# A nanobody against the helicase domain of vaccinia nucleoside triphosphatase I

Let me start with a phenylalanine. It sat on a strand in our target, the helicase ATP-binding domain of nucleoside triphosphatase I from vaccinia virus, where it formed a hydrophobic patch with side chains from the neighbouring helices. Every structure and outcome I describe was computed, so take them as plausible predictions that no experiment has checked.

The target sequence: FLGLDSMHSLLLFHETGVGKTMTTVYILKHLKDIYTNWAIILLVKKALIEDPWMNTILRYAPEITKDCIFINYDDQNFRNKFFTNIKTINSKSRICVIIDECHNFISKSLIKEDGKIRPTRSVYNFLSKTIALKNHKMICLSATPIVNSVQEFTMLVNLLRPG

The starting nanobody: EVKLVESGGGLVQPGGSLRLSCAASGGISRFNAMGWYRQTPGKQRDLVADISSDGSTNYGDSVKGRFTISRDNTKNTVYLQMNSLKPEDTAVYYCARSYTGRPPPDESAYDYWGQGTQVTVSS

Backbone model:
Amino acid sequence: FLGLDSMHSLLLFHETGVGKTMTTVYILKHLKDIYTNWAIILLVKKALIEDPWMNTILRYAPEITKDCIFINYDDQNFRNKFFTNIKTINSKSRICVIIDECHNFISKSLIKEDGKIRPTRSVYNFLSKTIALKNHKMICLSATPIVNSVQEFTMLVNLLRPG
Amino acid sequence: EVKLVESGGGLVQPGGSLRLSCAASGGISRFNAMGWYRQTPGKQRDLVADISSDGSTNYGDSVKGRFTISRDNTKNTVYLQMNSLKPEDTAVYYCARSYTGRPPPDESAYDYWGQGTQVTVSS
Repeated sequence: FLGLDSMHSLLLFHETGVGKTMTTVYILKHLKDIYTNWAIILLVKKALIEDPWMNTILRYAPEITKDCIFINYDDQNFRNKFFTNIKTINSKSRICVIIDECHNFISKSLIKEDGKIRPTRSVYNFLSKTIALKNHKMICLSATPIVNSVQEFTMLVNLLRPG
Repeated sequence: EVKLVESGGGLVQPGGSLRLSCAASGGISRFNAMGWYRQTPGKQRDLVADISSDGSTNYGDSVKGRFTISRDNTKNTVYLQMNSLKPEDTAVYYCARSYTGRPPPDESAYDYWGQGTQVTVSS
């Protein structure tokens, strides 16, 4: 599906995390065969970066390892790490963004305190407004399809809308 | 959990050599870029050298030709060979590790840091 130029985003639901990870890695392996100048941004909780993500990539698609940029979205310095890495990507490169446990990422992006924009919301805004406007891909993974509020559902749809 | 422990610092005369080691208790995979930074009191950390997962290296302008970064993934260790040391090289040297195979563009994007080792170059 994502090999077609008209396809922008994909939401993967799977009860087991390994199934979603392997599916995503096979998609990335396929995209590697199609695209020669690209970057893969993986937004993943710290505990999941090495296993399953790095281990699955090393086992089944080792050729993409240098294209992968892992960023822990629970890191207190997440916003800075995200935008610092984005600046290194060639403006003509295709970008594929992977968001693991995307419901958690969306929940953390809600504005709740004192009206200040949370660091994760800044990254969410960039993804929903900037990445969606170009020939880029987004893959969101969740073990459950259920979000806790209309606000969270709207934010999820905004990430996944066709660009 | 990953811990980075630097060793090999000390006092050396100008023109001398030191070899710094950085041992990673959680291991160094082919996914990880590694770097050496240094800091003098009251100043920001400066890039000394970095090495990507594929072995490509990059050096700060002030150390090119004198310092060499290397890695041995089987020993979970990154090295910094420092030759022709100058008083200006006096600093605390820090090892850093990234989740990515490319060195981050600056120190703010590294994920793990060691506690540092002092290098002092004086007569």

I number each chain sequentially, without an antibody scheme, which makes that target phenylalanine Phe70. The binder reached it with Phe31 from CDR1 and Tyr99 from CDR3, while more of CDR3 extended across target Ile69 to the helix carrying Lys81 and Thr84.

## CDR3 and the surface around Phe70

We begin with p.Tyr110Ala, late in CDR3, where the tyrosine only grazed target Lys81. The mutant underperformed the starting design in silico and could not be placed reliably on the target. So faint a contact hardly explained the loss, though the ring may have supported the loop's own shape.

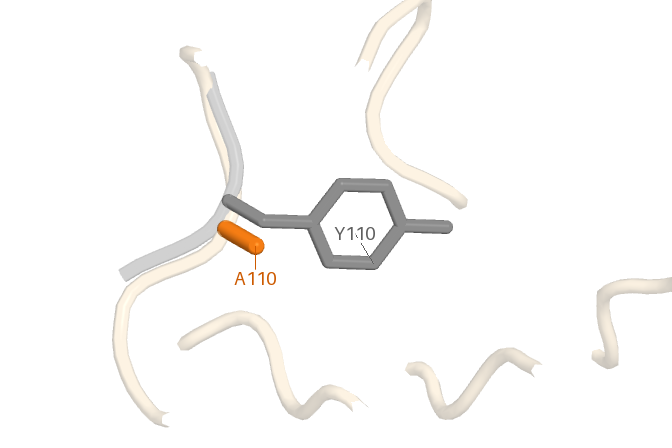
The site of p.Tyr110Ala, with the old side chain gray and the new one orange; target residues, blue in these close-ups, were too distant to draw here. Throughout, dashed lines are the polar contacts of just the one model drawn; a bond that most other predictions lack is treated as absent in the text.

Back on the starting design, p.Tyr99Ile replaced the CDR3 ring that lay against target Ile49, Met54 and Phe70. This was predicted to impair binding, and no dependable binding arrangement emerged. Isoleucine is hydrophobic too, so the patch probably needed the reach or flat face of the ring.

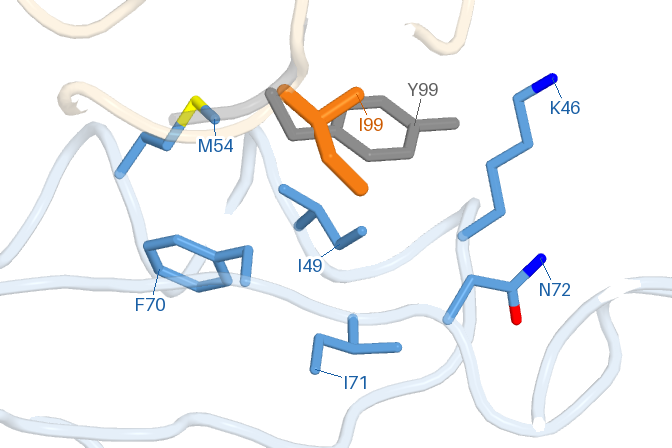
Binder p.Tyr99Ile among target Lys46, Ile49, Met54 and Phe70.

The next trial, p.Tyr99Gly, removed the side chain from that same patch altogether. It ranked worse than the start, again with an uncertain placement. Taken together, these mutations suggested that the tyrosine supplied packing that neither replacement could match.

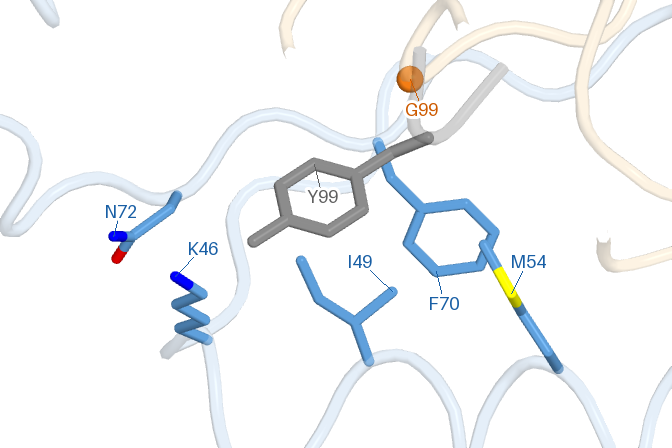
Binder p.Tyr99Gly facing target Ile49, Met54 and Phe70.

One residue along, p.Thr100Trp changed a threonine that rested on Ile69 of the target strand. The design ranked far worse, leaving the start as the running best. With no trustworthy complex to inspect, I can only infer that the indole was too bulky for a loop running so close to the strand.

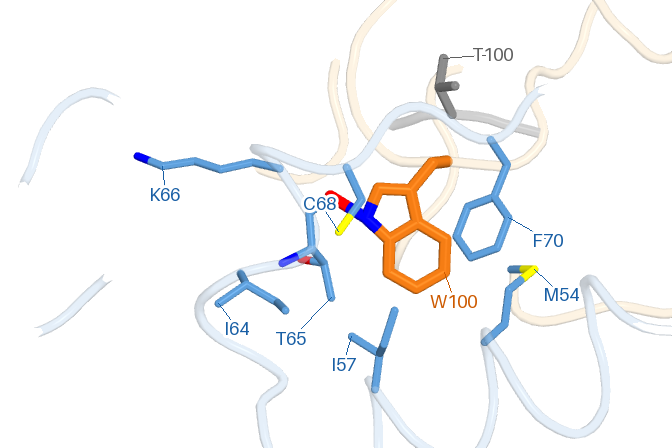
Binder p.Thr100Trp with target Met54, Ile57, Thr65, Cys68 and Phe70.

## CDR1 and the flanking helices

Now to CDR1 and p.Asn32Ser, at an asparagine that had no lasting contact with the target. This mutation was predicted to improve binding, and it was carried forward in the new running best. The serine made no lasting contact either, so the interface offered no direct explanation. Perhaps the smaller residue helped CDR1 position its neighbour, Phe31.

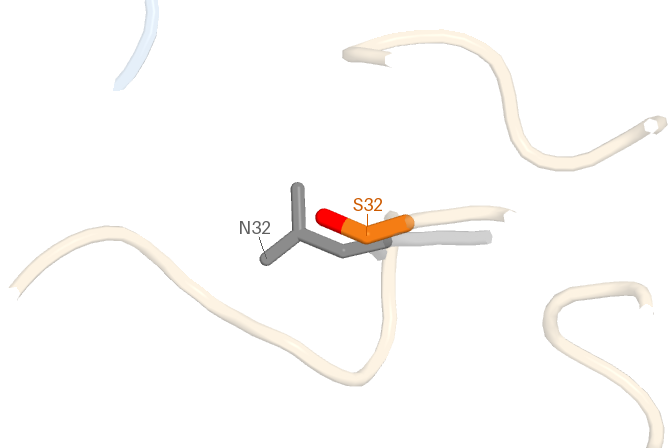
Binder p.Asn32Ser, with no target residue near enough to show.

On that background came p.Pro105Tyr, where the CDR3 proline leaned on Thr84 and Thr88 of a target helix. It underperformed the running best in silico. The tyrosine kept Thr84 but traded Thr88 for Lys87, while binder Tyr99 renewed its packing on target Phe70. Proline's compact ring and restricted backbone may have suited this helix better than a long aromatic side chain.

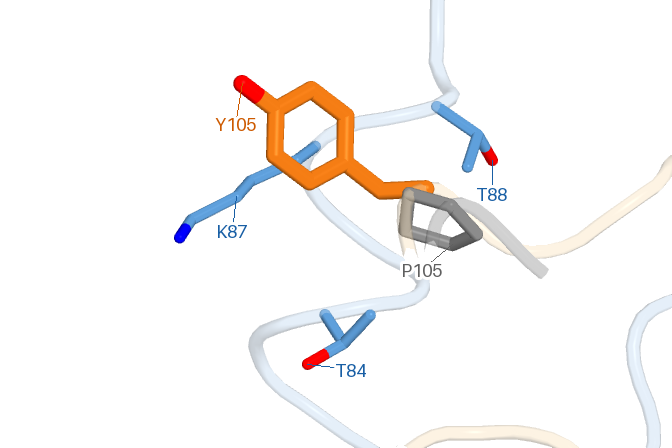
Binder p.Pro105Tyr beside target Thr84, Lys87 and Thr88.

In CDR1, p.Arg30Ile replaced an arginine that lay against target Leu58. Predicted binding was essentially unchanged, and the arginine stayed. Isoleucine met the same leucine, and Asp54 in the binder's CDR2 picked up contact with target Lys66. The arginine had presumably contributed through its hydrocarbon stem, which isoleucine could imitate.

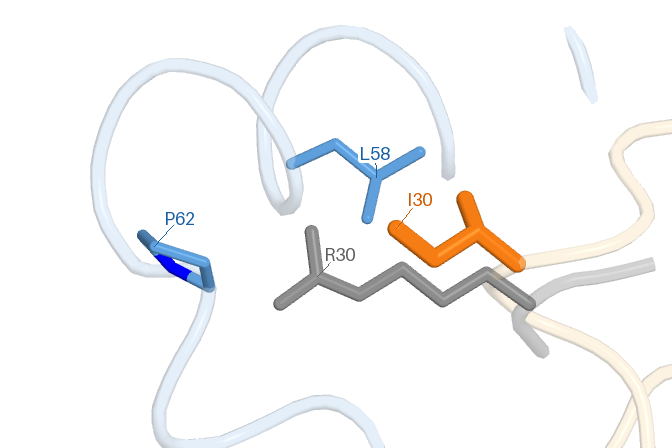
Binder p.Arg30Ile near target Leu58 and Pro62.

## The strand from Cys68 to Phe70

With p.Thr100Ser, the binder threonine on target Ile69 lost just a methyl group. The result outperformed the running best in silico by a wide margin and took its place. Serine still touched Ile69 and now hydrogen-bonded to the backbone of target Phe70. On either side, binder Tyr99 packed against Phe70, and binder Gly101 gained a main-chain hydrogen bond with target Cys68. My reading is that removing the branch let the loop settle closer to the strand.

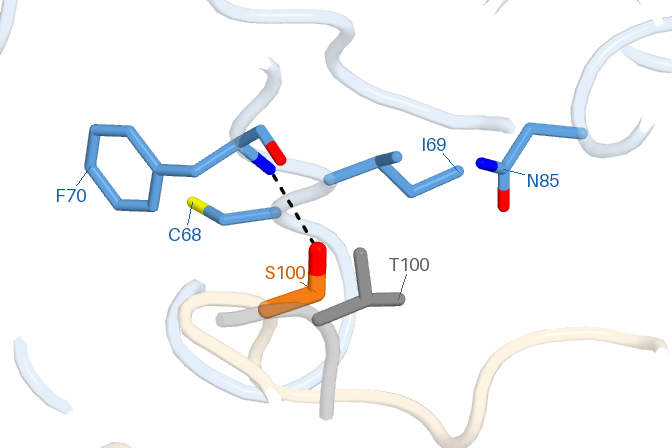
Binder p.Thr100Ser alongside target Cys68, Ile69, Phe70 and Asn85.

Then p.Ser100Phe put an aromatic ring in place of that serine, with its Ile69 contact and its bond to the Phe70 backbone. This was predicted to weaken binding severely, so Ser100 remained. The ring lodged among target Met54, Ile57, Leu58, Thr65, Cys68 and Phe70, the very surface that binder Phe31 had covered. Phe31 lost Met54 and Ile57, and binder Arg30 lost Leu58, although binder Tyr112 gained a hydrogen bond to target Glu50. The new ring apparently won its contacts by displacing CDR1.

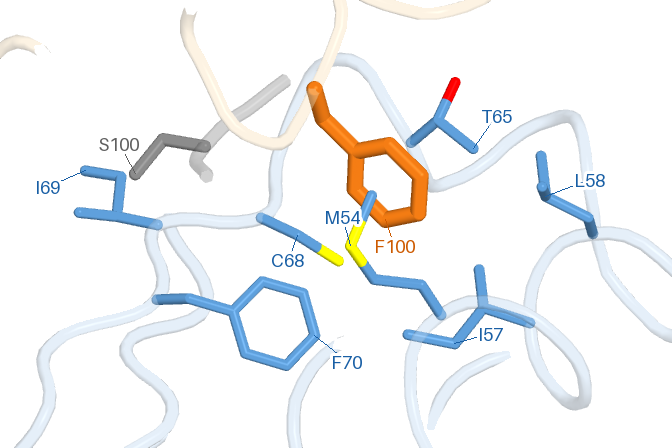
Binder p.Ser100Phe amid target Met54, Ile57, Leu58, Thr65, Cys68 and Phe70.

## Around the rim and along the strand

The mutation p.Ser29Phe altered a CDR1 serine that made no persistent contact with the target. It ranked better and became part of the running best. The phenylalanine found no steady partner on the target either, but the backbone of binder Ile28 gained a hydrogen bond to target Glu50. The benefit may therefore have been indirect, through the shape of CDR1.

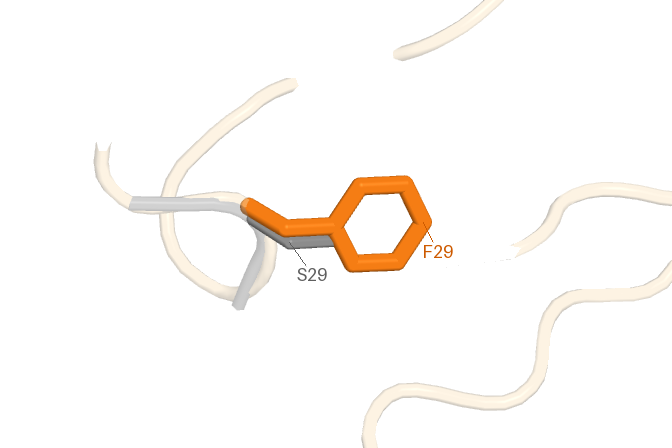
Binder p.Ser29Phe, with no target residue within drawing distance.

Returning to CDR3, p.Pro105Ser replaced a proline that by now touched target Thr84, Asn85 and Thr88. Binding was predicted to weaken, and the proline was kept. Serine held on to Thr88 alone. Since a larger and a smaller replacement had both fallen short, the proline's particular shape or stiffness probably mattered.

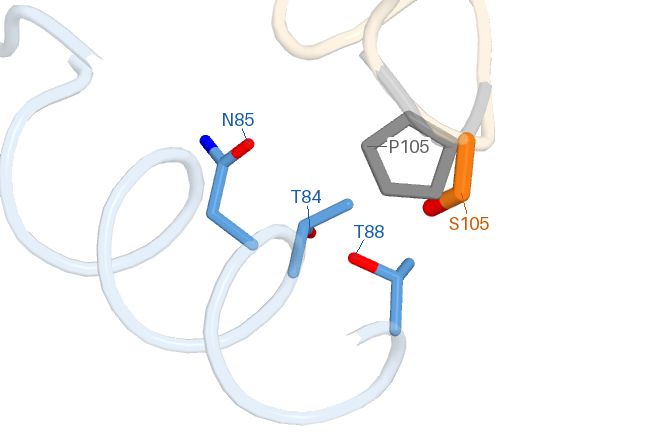
Binder p.Pro105Ser opposite target Thr84, Asn85 and Thr88.

Next, p.Gly101Asp added a charged side chain to the CDR3 glycine whose backbone paired with that of target Cys68. It ranked far worse than the running best. The aspartate merely brushed target Thr65, Lys66 and Cys68, and the pairing was gone. Binder Ser100 left target Ile69, binder Arg102 lost its hydrogen bond to the target Trp38 backbone, and binder Asp54 left target Lys66, while binder Tyr112 reached target Lys46. There was probably little room for a side chain, and the negative charge of nearby target Asp67 may have added repulsion.

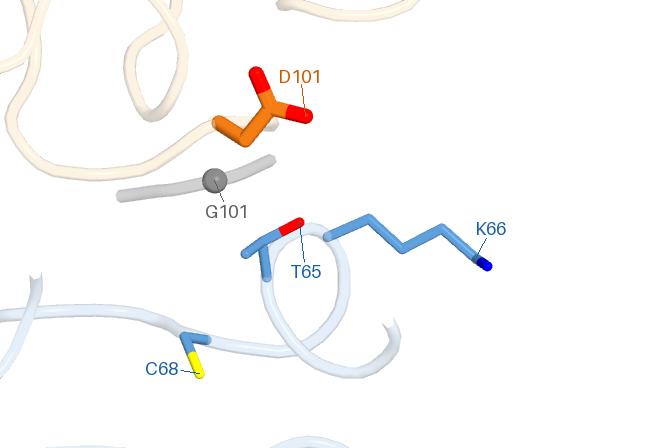
Binder p.Gly101Asp next to target Thr65, Lys66 and Cys68.

In CDR1, p.Ile28Trp enlarged a residue that rested on target Glu50 and Met54 and bonded to Glu50 through its backbone. The mutation was predicted to impair binding greatly and was dropped. Tryptophan touched the same residues, but the hydrogen bond disappeared. Accommodating the indole may have pushed the binder backbone out of position.

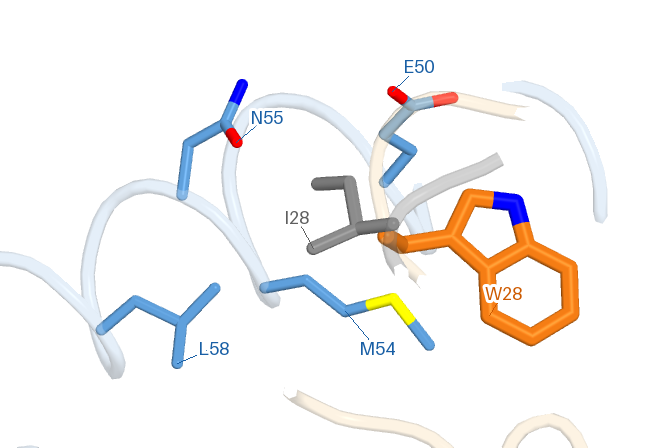
Binder p.Ile28Trp with target Glu50, Met54, Asn55 and Leu58.

What about p.Ser100Gly, which removed the side chain that touched target Ile69 and bonded to the Phe70 backbone? It ranked level with the running best, which kept its serine. Glycine only skimmed target Cys68 and Phe70, and the surrounding contacts shifted. Binder Ser53 hydrogen-bonded to target Thr65, while binder Gly101 and Arg102 paired backbones with target Thr65 and Cys68, respectively. In exchange, the binder lost Ile28's bond to Glu50, Tyr99's packing on Met54 and Arg102's bond to the Lys66 backbone. Across all the variants at position 100, small size seemed to count for more than the hydroxyl.

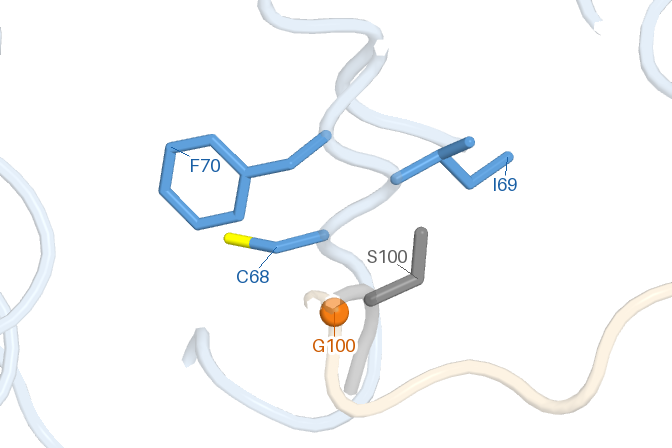
Binder p.Ser100Gly along target Cys68, Ile69 and Phe70.

In CDR2, p.Ser53Tyr replaced a serine that only just reached target Thr65 and Lys66. It underperformed in silico and was not kept. The tyrosine did pack against both residues, and the binder gained a hydrogen bond from the Tyr110 backbone to target Lys81 and contact from Tyr112 to target Lys46. But binder Asp54 lost Lys66, Ser100 lost Ile69, and Gly101 lost its pairing with Cys68. Bulk at the rim had plausibly levered CDR3 away from the strand.

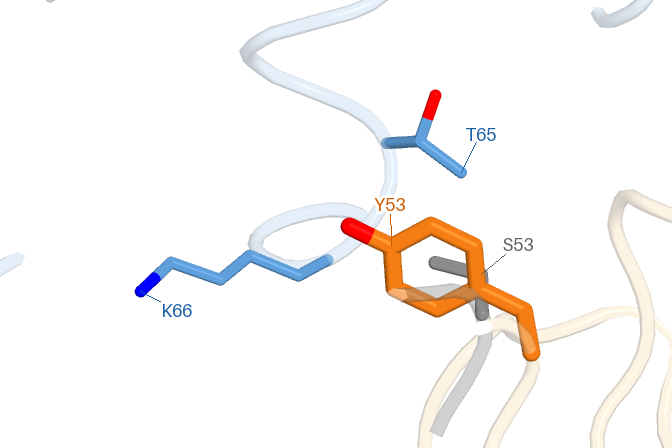
Binder p.Ser53Tyr beside target Thr65 and Lys66.

## The interface as a whole

The best design overall carried p.Ser29Phe + p.Asn32Ser + p.Thr100Ser. It ranked far better than the start, and its interface was predicted with confidence.

Its sequence: EVKLVESGGGLVQPGGSLRLSCAASGGIFRFSAMGWYRQTPGKQRDLVADISSDGSTNYGDSVKGRFTISRDNTKNTVYLQMNSLKPEDTAVYYCARSYSGRPPPDESAYDYWGQGTQVTVSS

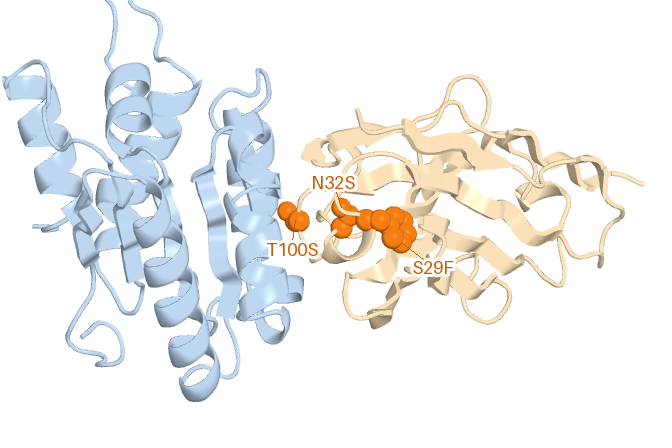
The final complex, with the target pale blue, the binder pale orange and the side chains from p.Ser29Phe + p.Asn32Ser + p.Thr100Ser as orange spheres.

So what did this target want? The predictions favored a binder that covered the hydrophobic patch around target Met54 and Phe70 with aromatic rings at 31 and 99, flanked by an aliphatic residue of moderate size at 28. They favored a CDR3 lying close to the strand, with serine or glycine at 100 and glycine at 101, and a proline at 105 against the helix. Binder Phe29 and Ser32 appeared to help indirectly.

Polar contacts completed the modelled interface: binder Arg102 and Asp111 formed salt bridges with target Asp67 and Lys81, respectively, and binder Ser108 hydrogen-bonded to target Asn80. Asp111 also sat near the like charge of target Asp75. These binder residues, like Phe31, were never varied, so their roles rested on the structure alone.

The predictions argued against removing the binder's rings at 99, 105 or 110, placing aspartate at 101, or adding bulky aromatics at 28, 53 or 100. Above all, they favored keeping CDR3 snug against the target strand and Phe31 seated on its patch.